The target is a 2OG-Fe dioxygenase family protein from Stutzerimonas.

Target sequence: MLHSAPATALCCASFSSLAPYYSWHIEVHQFRINASQLPASPTPEGIHRDGVNFVFMMLVNRVNIVNGETSIYDRDRRPLSSLTLAHELEAAIVNDERVLHGVTPVIQIDPELPAYRDVLVITFSKR

Starting binder: MRKRYLAIEAVLEDENGRERRRLFIFNEDEIRNFRGVPEGASPEEAALAQALSLLEGEDKVLIRLFRLQEVDVEEDEDDDEVLEYLSSEDFDFR

Folding the sequences together gives this model.
């Protein structure tokens, strides 16, 4: 056991020879939502699925806003988890085949300063 | 010359919020040779795809990544030494 914190498994970098029987299709998008004193929804469609296998979401910038909480629900729309990506390079991956996800609206804090949220989204689809 | 590693720490959550942690450590040269991703994918994208392939059989609902970090080590260190260091409390993922 190489890790002193509670851990259930360790996977080594040396197993790169384990190639999958399929290829990943990867799409990369960066989104900016500008915020104002009125709430702005990063996901205007609400709780949804993207129709892929996995969705990676990483915070790039969070400037002068509150909220923007990532919410995760099961297939019956019951809440499972939530988190706010607060620091640059914090990320979450959701299994898009098993959960729904959404992001709460963002609101500008100081009306005299620019306010926005930038997120890098990477989707992974089996091919 | 130096070896570069990409370390991904994932927290796996089930539907009940129970957490398990997985640490994936990839040698950058091996990631460049991974054939499961499109040509031109970044090392980070390839590492994520490889980690996701290894997690496919898990019955997980949510995967969270805390960090993705490059680690430079001296060329004469072996992989076991690097893995021991990266897994220790002395190493801080930033």
């Amino acid at each position: 056991m190489l890790h002193s914190a509670p851990a259930t498994a360790l996977c080594c970098a040396s197993f790169s020879s384990l190639a999958p029987y399929y290829s990943w299709h990867i799409e990369v998008h960066q989104f900016r939502i500008n915020a104002s004193q009125l709430p702005a929804s990063p996901t205007p469609e609400g709780i949804h699925r993207d129709g892929v296998n996995f969705v990676f979401m990483m915070l790039v910038n969070r400037v002068n806003i509150v909220n923007g909480e990532t919410s995760i629900y099961d297939r019956d729309r019951r809440p499972l988890s939530s988190l706010t990506l607060a620091h640059e390079l914090e990320a979450a991956i959701v299994n898009d085949e098993r959960v729904l996800h959404g992001v709460t609206p963002v609101i500008q804090i100081d009306p005299e300063l620019p306010a926005y949220r930038d997120v890098l989204v990477i989707t992974f689809s089996k091919r | 010359m130096r070896k570069r590693y990409l370390a991904i720490e994932a927290v796996l959550e089930d539907e009940n919020g129970r957490e398990r942690r997985r640490l994936f450590i990839f040698n950058e040269d091996e990631i460049r040779n991974f054939r499961g991703v499109p040509e031109g994918a970044s090392p980070e994208e390839a590492a994520l795809a490889q980690a996701l392939s290894l997690l496919e059989g898990e019955d997980k609902v949510l995967i969270r990544l805390f960090r993705l970090q490059e680690v430079d080590v001296e060329e004469d260190e072996d992989d076991d030494e690097v893995l021991e260091y990266l897994s220790s409390e002395d190493f801080d993922f930033r």

All structures here are computed, and the effect of each sequence change is inferred from the modelled interface rather than measured.

If L65E is engineered into the starting binder, the target is predicted to find it about as good a partner as before. The replacement puts a charge on the binder's third strand, but neither sequence docks convincingly, so there are no contacts to interpret. The starting binder remains the template.

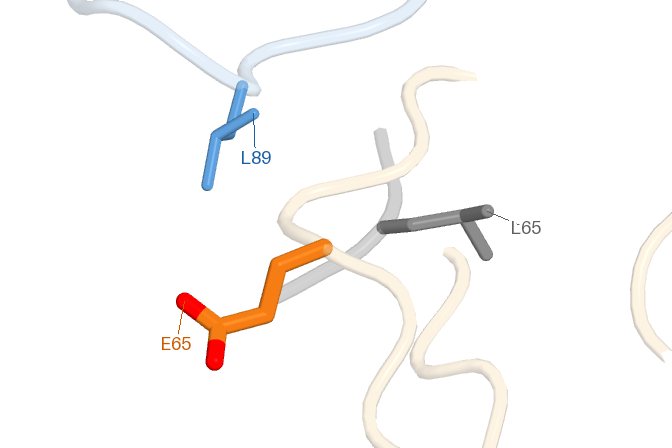
L65E near target L89, with the old binder laid onto the new pose; old side chains are gray, new ones orange and target residues blue. These views use one predicted model apiece and draw its polar contacts as dashes; only those that persist from model to model count as bonds in the text.

The A46G/Q50L mutant is built from that template, and toward the target it is the stronger predicted binder. A defined pose now appears. In the binder's second helix, L50 rests against target F15, while G46 makes no lasting contact. Leucine plausibly suits an aromatic neighbour better than polar glutamine does, though the two replacements are not separated. This becomes the template.

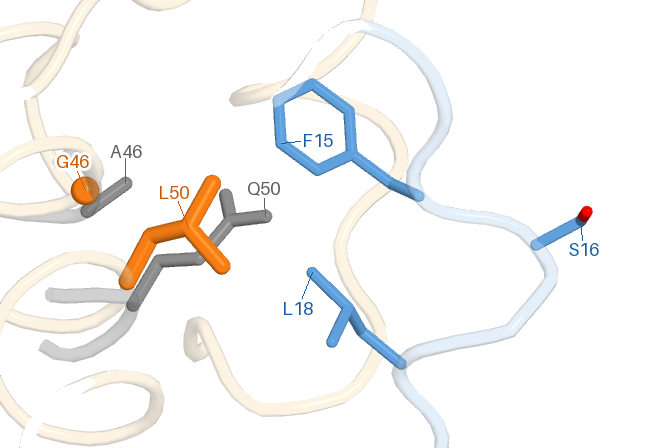
Q50L and A46G with target F15, S16 and L18.

The sequence containing L50I and L83A is predicted to bind far more loosely, and it has no reliable pose. Isoleucine changes the shape of the side chain facing target F15, while alanine shortens a third-helix residue that had no consistent target contact. Either could be responsible, and neither is kept.

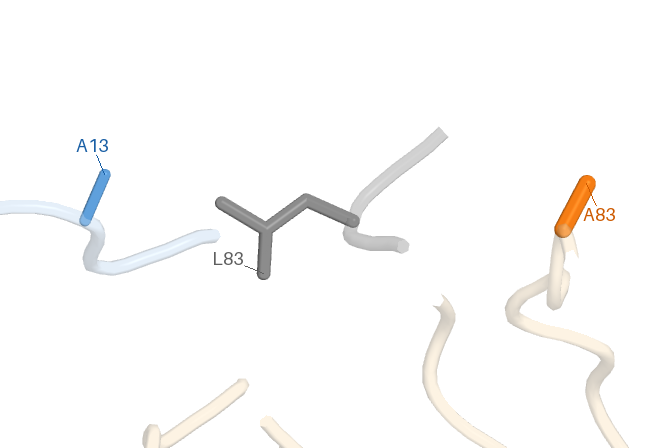
L83A near target A13, with the mutant laid onto the earlier pose.

Put A49L alone into the template and the target is expected to find it a much looser partner. Binder A49, in the second helix, sits against target W24 and F124 and hydrogen-bonds to W24 through its backbone. With leucine, the docking becomes uncertain. The larger side chain may not fit among its present neighbours, so the template stays.

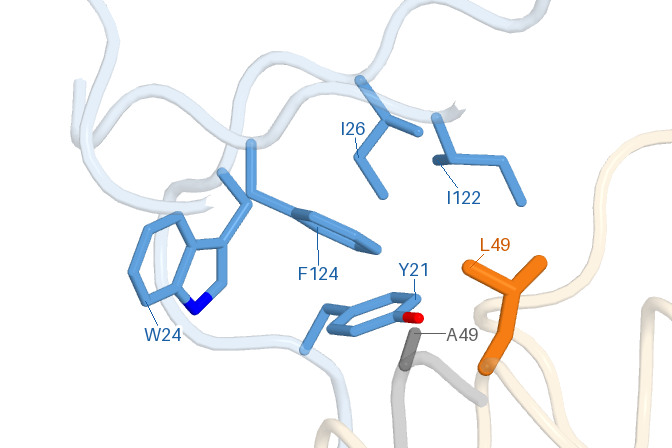
A49L with target Y21, W24, I26, I122 and F124.

The G36E/S53Q mutant is by far the weaker predicted binder next to the template. Both positions hydrogen-bond to target W24: loop residue G36 backbone to backbone, and S53 from the second helix. Larger side chains could strain the loop or crowd the tryptophan, but with no dependable pose I cannot say which. Both are dropped.

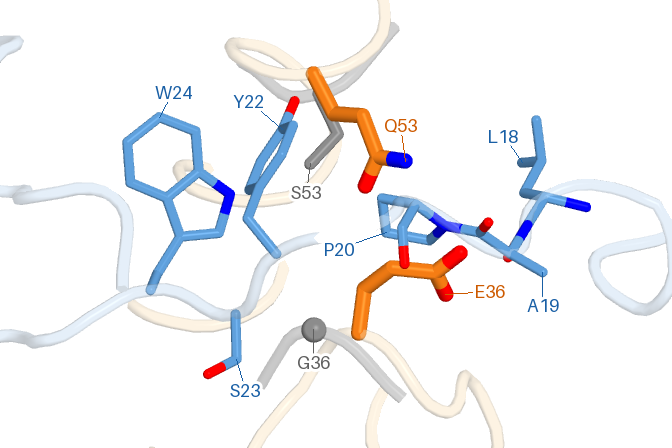
G36E and S53Q with target L18, A19, P20, Y22, S23 and W24, the mutant laid onto the earlier pose.

The sequence carrying E30Q, A49L and L62A binds much more loosely in the model and is set aside. Binder E30, in the first helix, only grazes target C12, A13 and F15, whereas third-strand L62 has a hydrophobic contact with target L83 that alanine would probably give up. The pose dissolves, as it does with A49L alone, so the other two replacements cannot be judged.

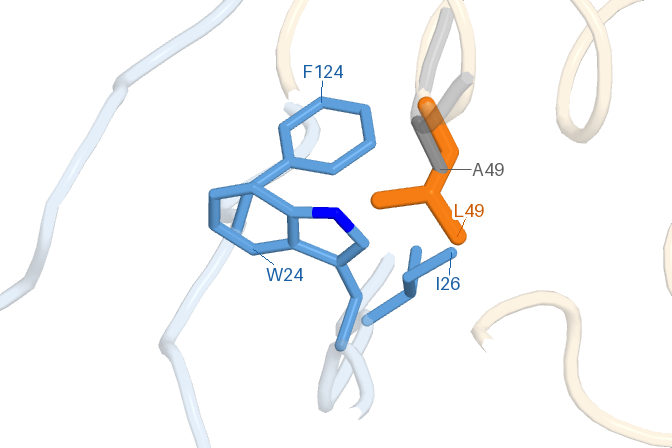
A49L with target W24, I26 and F124, the mutant laid onto the earlier pose.

Engineer in F24M, R35G and L65A, and the target should, by prediction, find a far looser partner, so the template stands. Binder F24, on the second strand, has no regular contact, loop residue R35 brushes target A19, P20 and S23, and L65 brushes target A91. Such light contacts do not explain why the pose is lost; the binder's own fold may be affected.

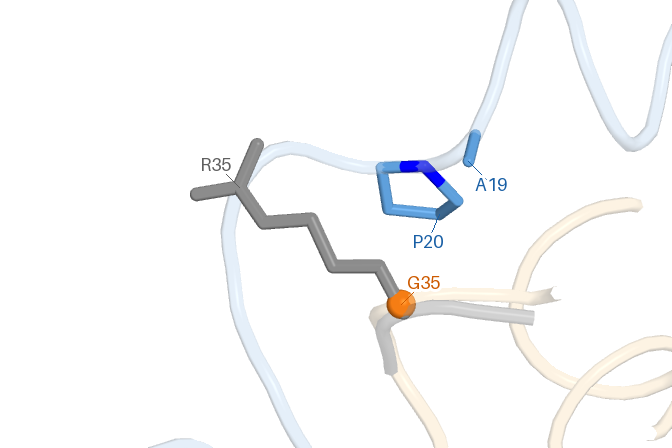
R35G with target A19 and P20.

The E45L/D59Q mutant is computed to be weaker than the template and is not kept. Binder E45, in the second helix, lies against target I26, and loop residue D59 forms a salt bridge with target R98. Glutamine cannot supply that negative charge, which is a reasonable suspect, but the mutant docks too uncertainly to clear E45L.

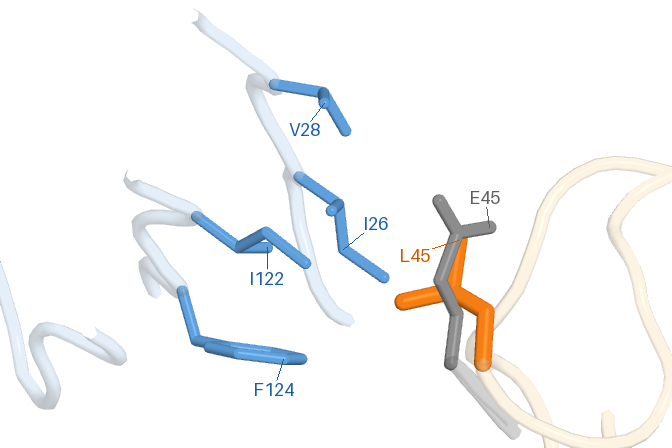
E45L with target I26, V28, I122 and F124.

The sequence containing L48I, A49L and K60F is predicted to bind far more tightly and becomes the template. Binder I48 keeps the second helix's contacts with target F56 and F124. L49 loses alanine's backbone hydrogen bond but reaches target I26 as well as W24 and F124. In the loop, F60 retains lysine's contact with target F54 and backbone hydrogen bond to N95, and now also leans on N95. Elsewhere, binder L52 and S53 let go of target W24, and E56 stops packing against target Y22.

More hydrophobic surface against this aromatic patch is a plausible reason for the gain. Since A49L alone was harmful, its effect seems to depend on L48I, K60F or both.

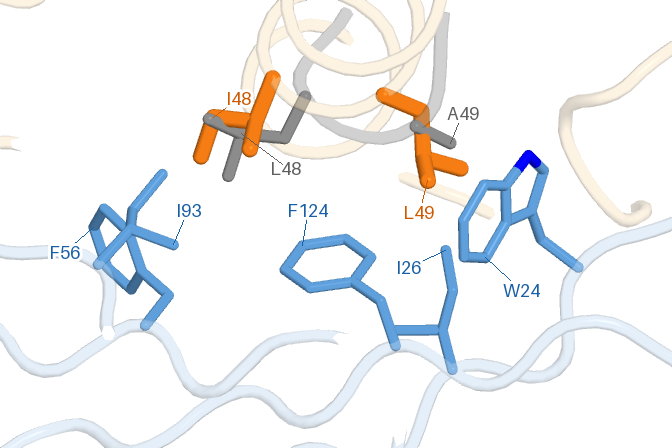
A49L and L48I with target W24, I26, F56, I93 and F124.

With L54F, E56G and R64S added, the target is predicted to find the binder a much looser partner. At the end of the second helix, F54 loses leucine's contacts with target C11 and F15. Glycine removes loop residue E56's hydrogen bond to target Y22 and salt bridge to K126. On the third strand, S64 merely skims target A91, where arginine hydrogen-bonded to S81 and the S82 backbone. The pose shifts, and with losses at every site no single culprit emerges. The template stays.

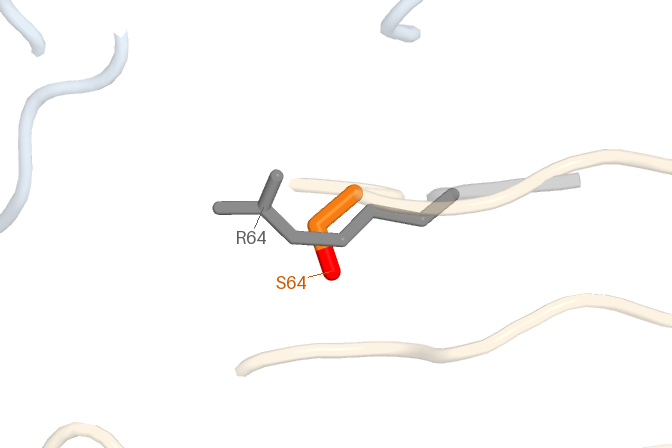
R64S, with the old binder laid onto the new pose and no target residue close enough to draw.

The N33H/L50I/L65Q mutant is neither clearly stronger nor weaker in the model, so it is not adopted. First-helix position 33 stays off the target, I50 still meets target F15, and Q65 grazes target A91 as leucine did. The pose shifts, restoring binder S53's hydrogen bond to target W24 but pulling binder P38 off W24 and I26. In this setting, either branched hydrophobic residue seems acceptable at 50.

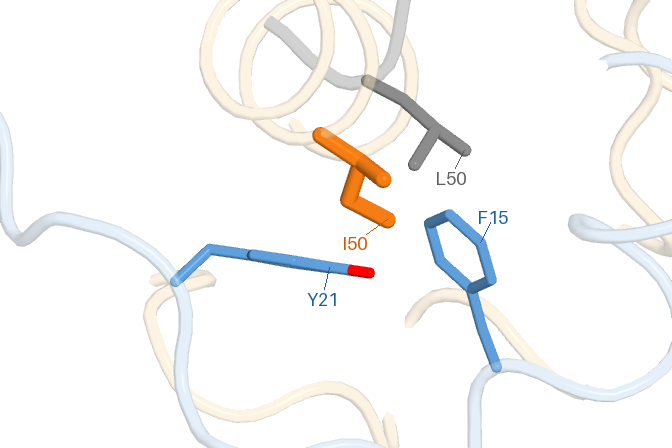
L50I with target F15 and Y21.

The sequence with E30Q, F60P and L68V is expected to bind far more loosely and is discarded. Binder residue 30 moves from target C12 to F15, and third-strand position 68 stays out of contact. P60 keeps the backbone hydrogen bond to target N95 but loses the packing against F54 and N95. Losing the aromatic ring may be the main cost, although binder P38, E45 and L62 also lose contacts.

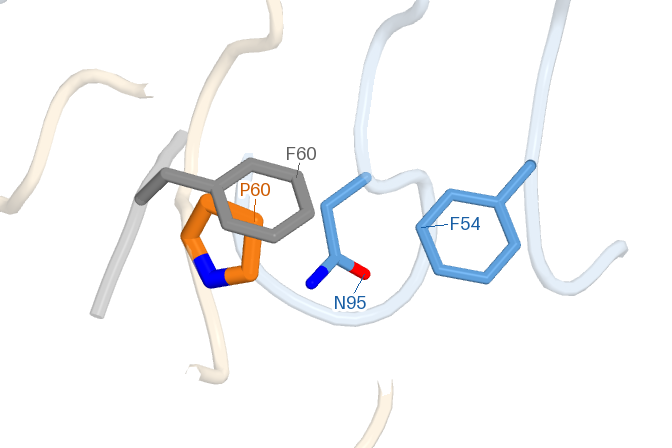
F60P with target F54 and N95.

If V61I is introduced, the target is predicted to find an essentially unchanged partner. This third-strand residue keeps its backbone pairing with target N95 and its contacts with R98 and V99. The extra carbon reaches target L80, while binder E30 slips off target C12. There appears to be room for isoleucine but no net benefit, so valine stays.

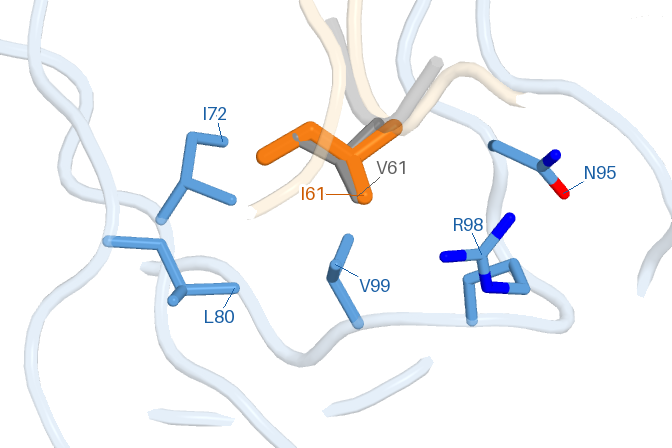
V61I with target I72, L80, N95, R98 and V99.

The E13Q/E56M/I63F mutant is a far weaker predicted binder than the template and goes no further. First-strand Q13 loses glutamate's hydrogen bond to target S81. M56 trades the polar links to target Y22 and K126 for hydrophobic contact with W24, F54 and F124. Third-strand F63 pairs with and rests on target I93 as isoleucine did. The pose shifts. Both mutants lacking E56 fare badly, which suggests that its polar contacts matter, though neither isolates it.

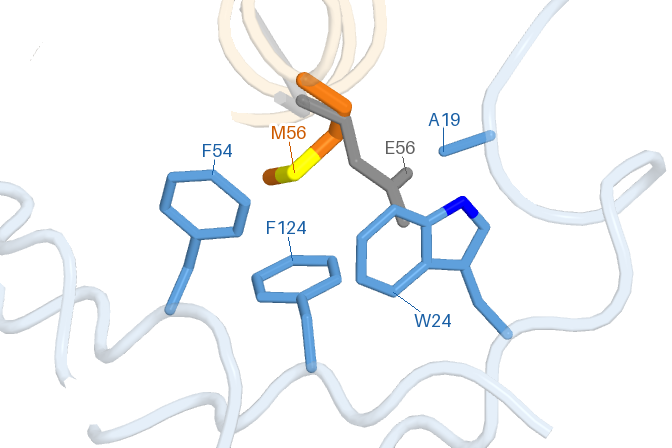
E56M with target A19, W24, F54 and F124, the old binder laid onto the new pose.

The sequence containing F66I binds more tightly in the prediction and becomes the template. Neither side chain at this third-strand position stays in touch with the target, so direct contact does not explain the gain. Beta-branched isoleucine suits strands and may help position its neighbour: in this template, binder L65 is properly seated against the target.

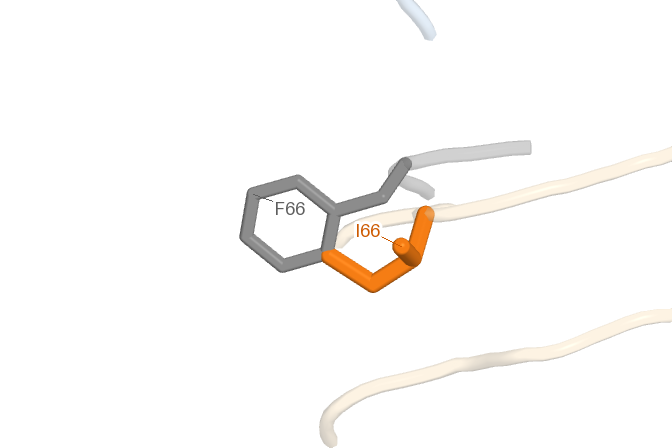
F66I, with no target residue close enough to draw.

Engineer G57P into that template and the modelled target finds a far looser partner. The loop glycine has no stable contact, and proline gains one with target F54. However, the pose shifts: binder E58 picks up contacts, while G36 loses its backbone bond to target W24, P38 leaves target I26 and I48 leaves target F124. The loop probably needs a conformation that rigid proline disfavors, so glycine is retained.

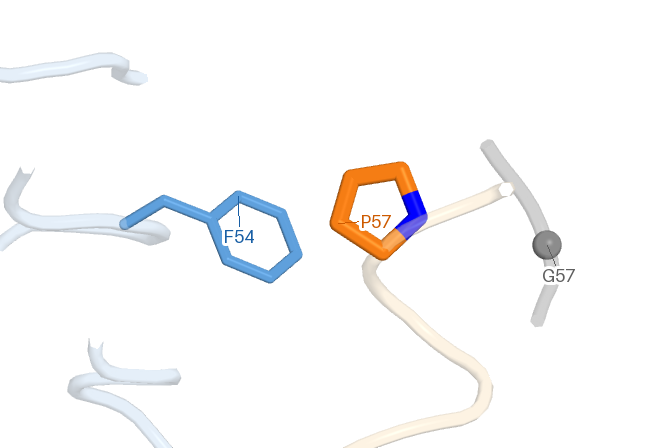
G57P with target F54, the old binder laid onto the new pose.

The L65W mutant is the weaker binder by prediction and is passed over. Binder L65 now nestles against target F56, A91 and I93 and pairs backbones with A91, whereas tryptophan only brushes A91. Contacts gained by binder S53 and L62 apparently do not compensate. The ring may be too bulky for this seat; the earlier tolerance of glutamate and glutamine came in templates where leucine was not seated there.

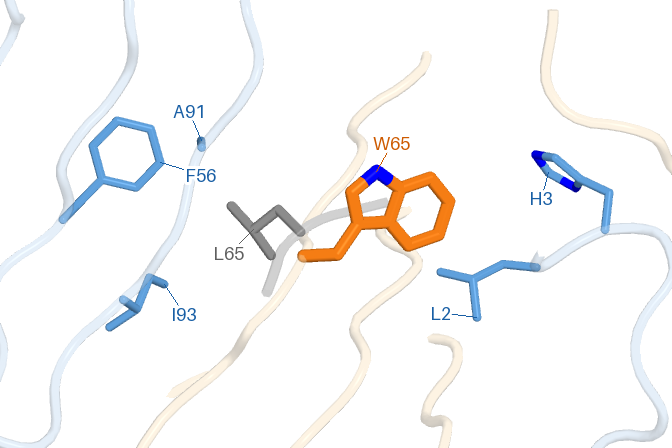
L65W with target L2, H3, F56, A91 and I93.

The sequence containing E30Q and G57P is predicted to bind much more loosely, and it docks in a different pose. Q30 loses glutamate's faint contacts with target C12 and F15, while P57 lands on target F15, L18 and F54. G57P alone already does comparable damage, so there is no need to blame E30Q. Neither is kept.

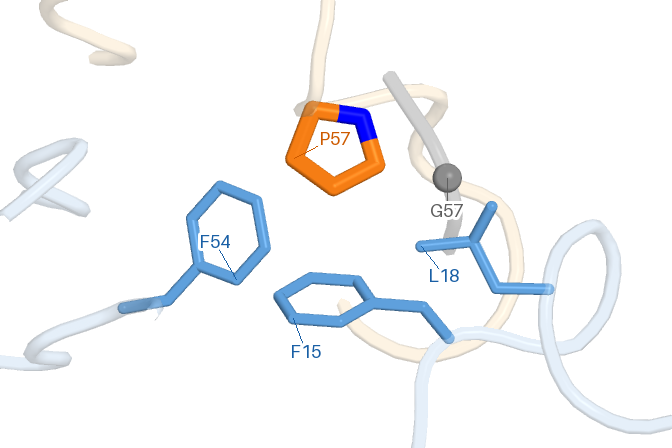
G57P with target F15, L18 and F54, the old binder laid onto the new pose.

The best design overall carries A46G, L48I, A49L, Q50L, K60F and F66I. It is predicted to bind far better than the start, with a confidently modelled interface.

Final binder: MRKRYLAIEAVLEDENGRERRRLFIFNEDEIRNFRGVPEGASPEEGAILLALSLLEGEDFVLIRLIRLQEVDVEEDEDDDEVLEYLSSEDFDFR

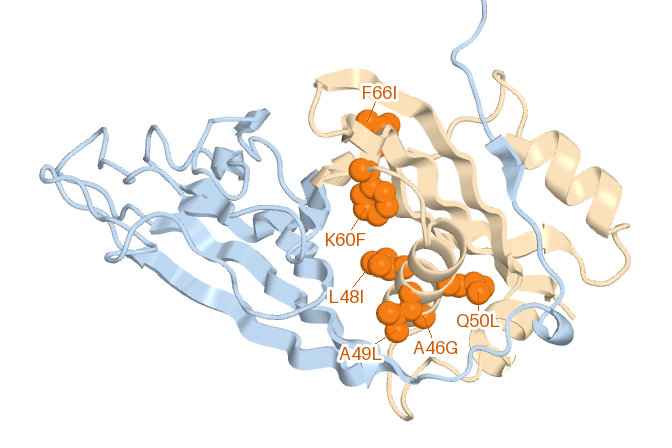
The final complex, with the target pale blue, the binder pale orange and side chains that differ from the start as orange spheres.

The predictions favor a binder that covers the target's hydrophobic face at W24, I26, F54, F56, I93 and F124. Here that means aliphatic side chains at binder 48, 49 and 52 and an aromatic at 60, with leucine at 49 favored only in the company of I48 and F60. They also favor backbone pairing of binder V61, I63 and L65 with target N95, I93 and A91, supported by isoleucine at 66. At the margins, binder G36 and P38 hold target W24, and binder L54 meets target C11. The favored design keeps its acidic residues too: E56 facing target Y22 and K126, E15 and D59 facing R98, and E13 facing S81.

The clearest things to avoid are proline at binder 57, tryptophan at 65 and enlarging 49 on its own. Removing the charges at 56 and 59 or the ring at 60 also looks risky, although that evidence comes only from combined replacements.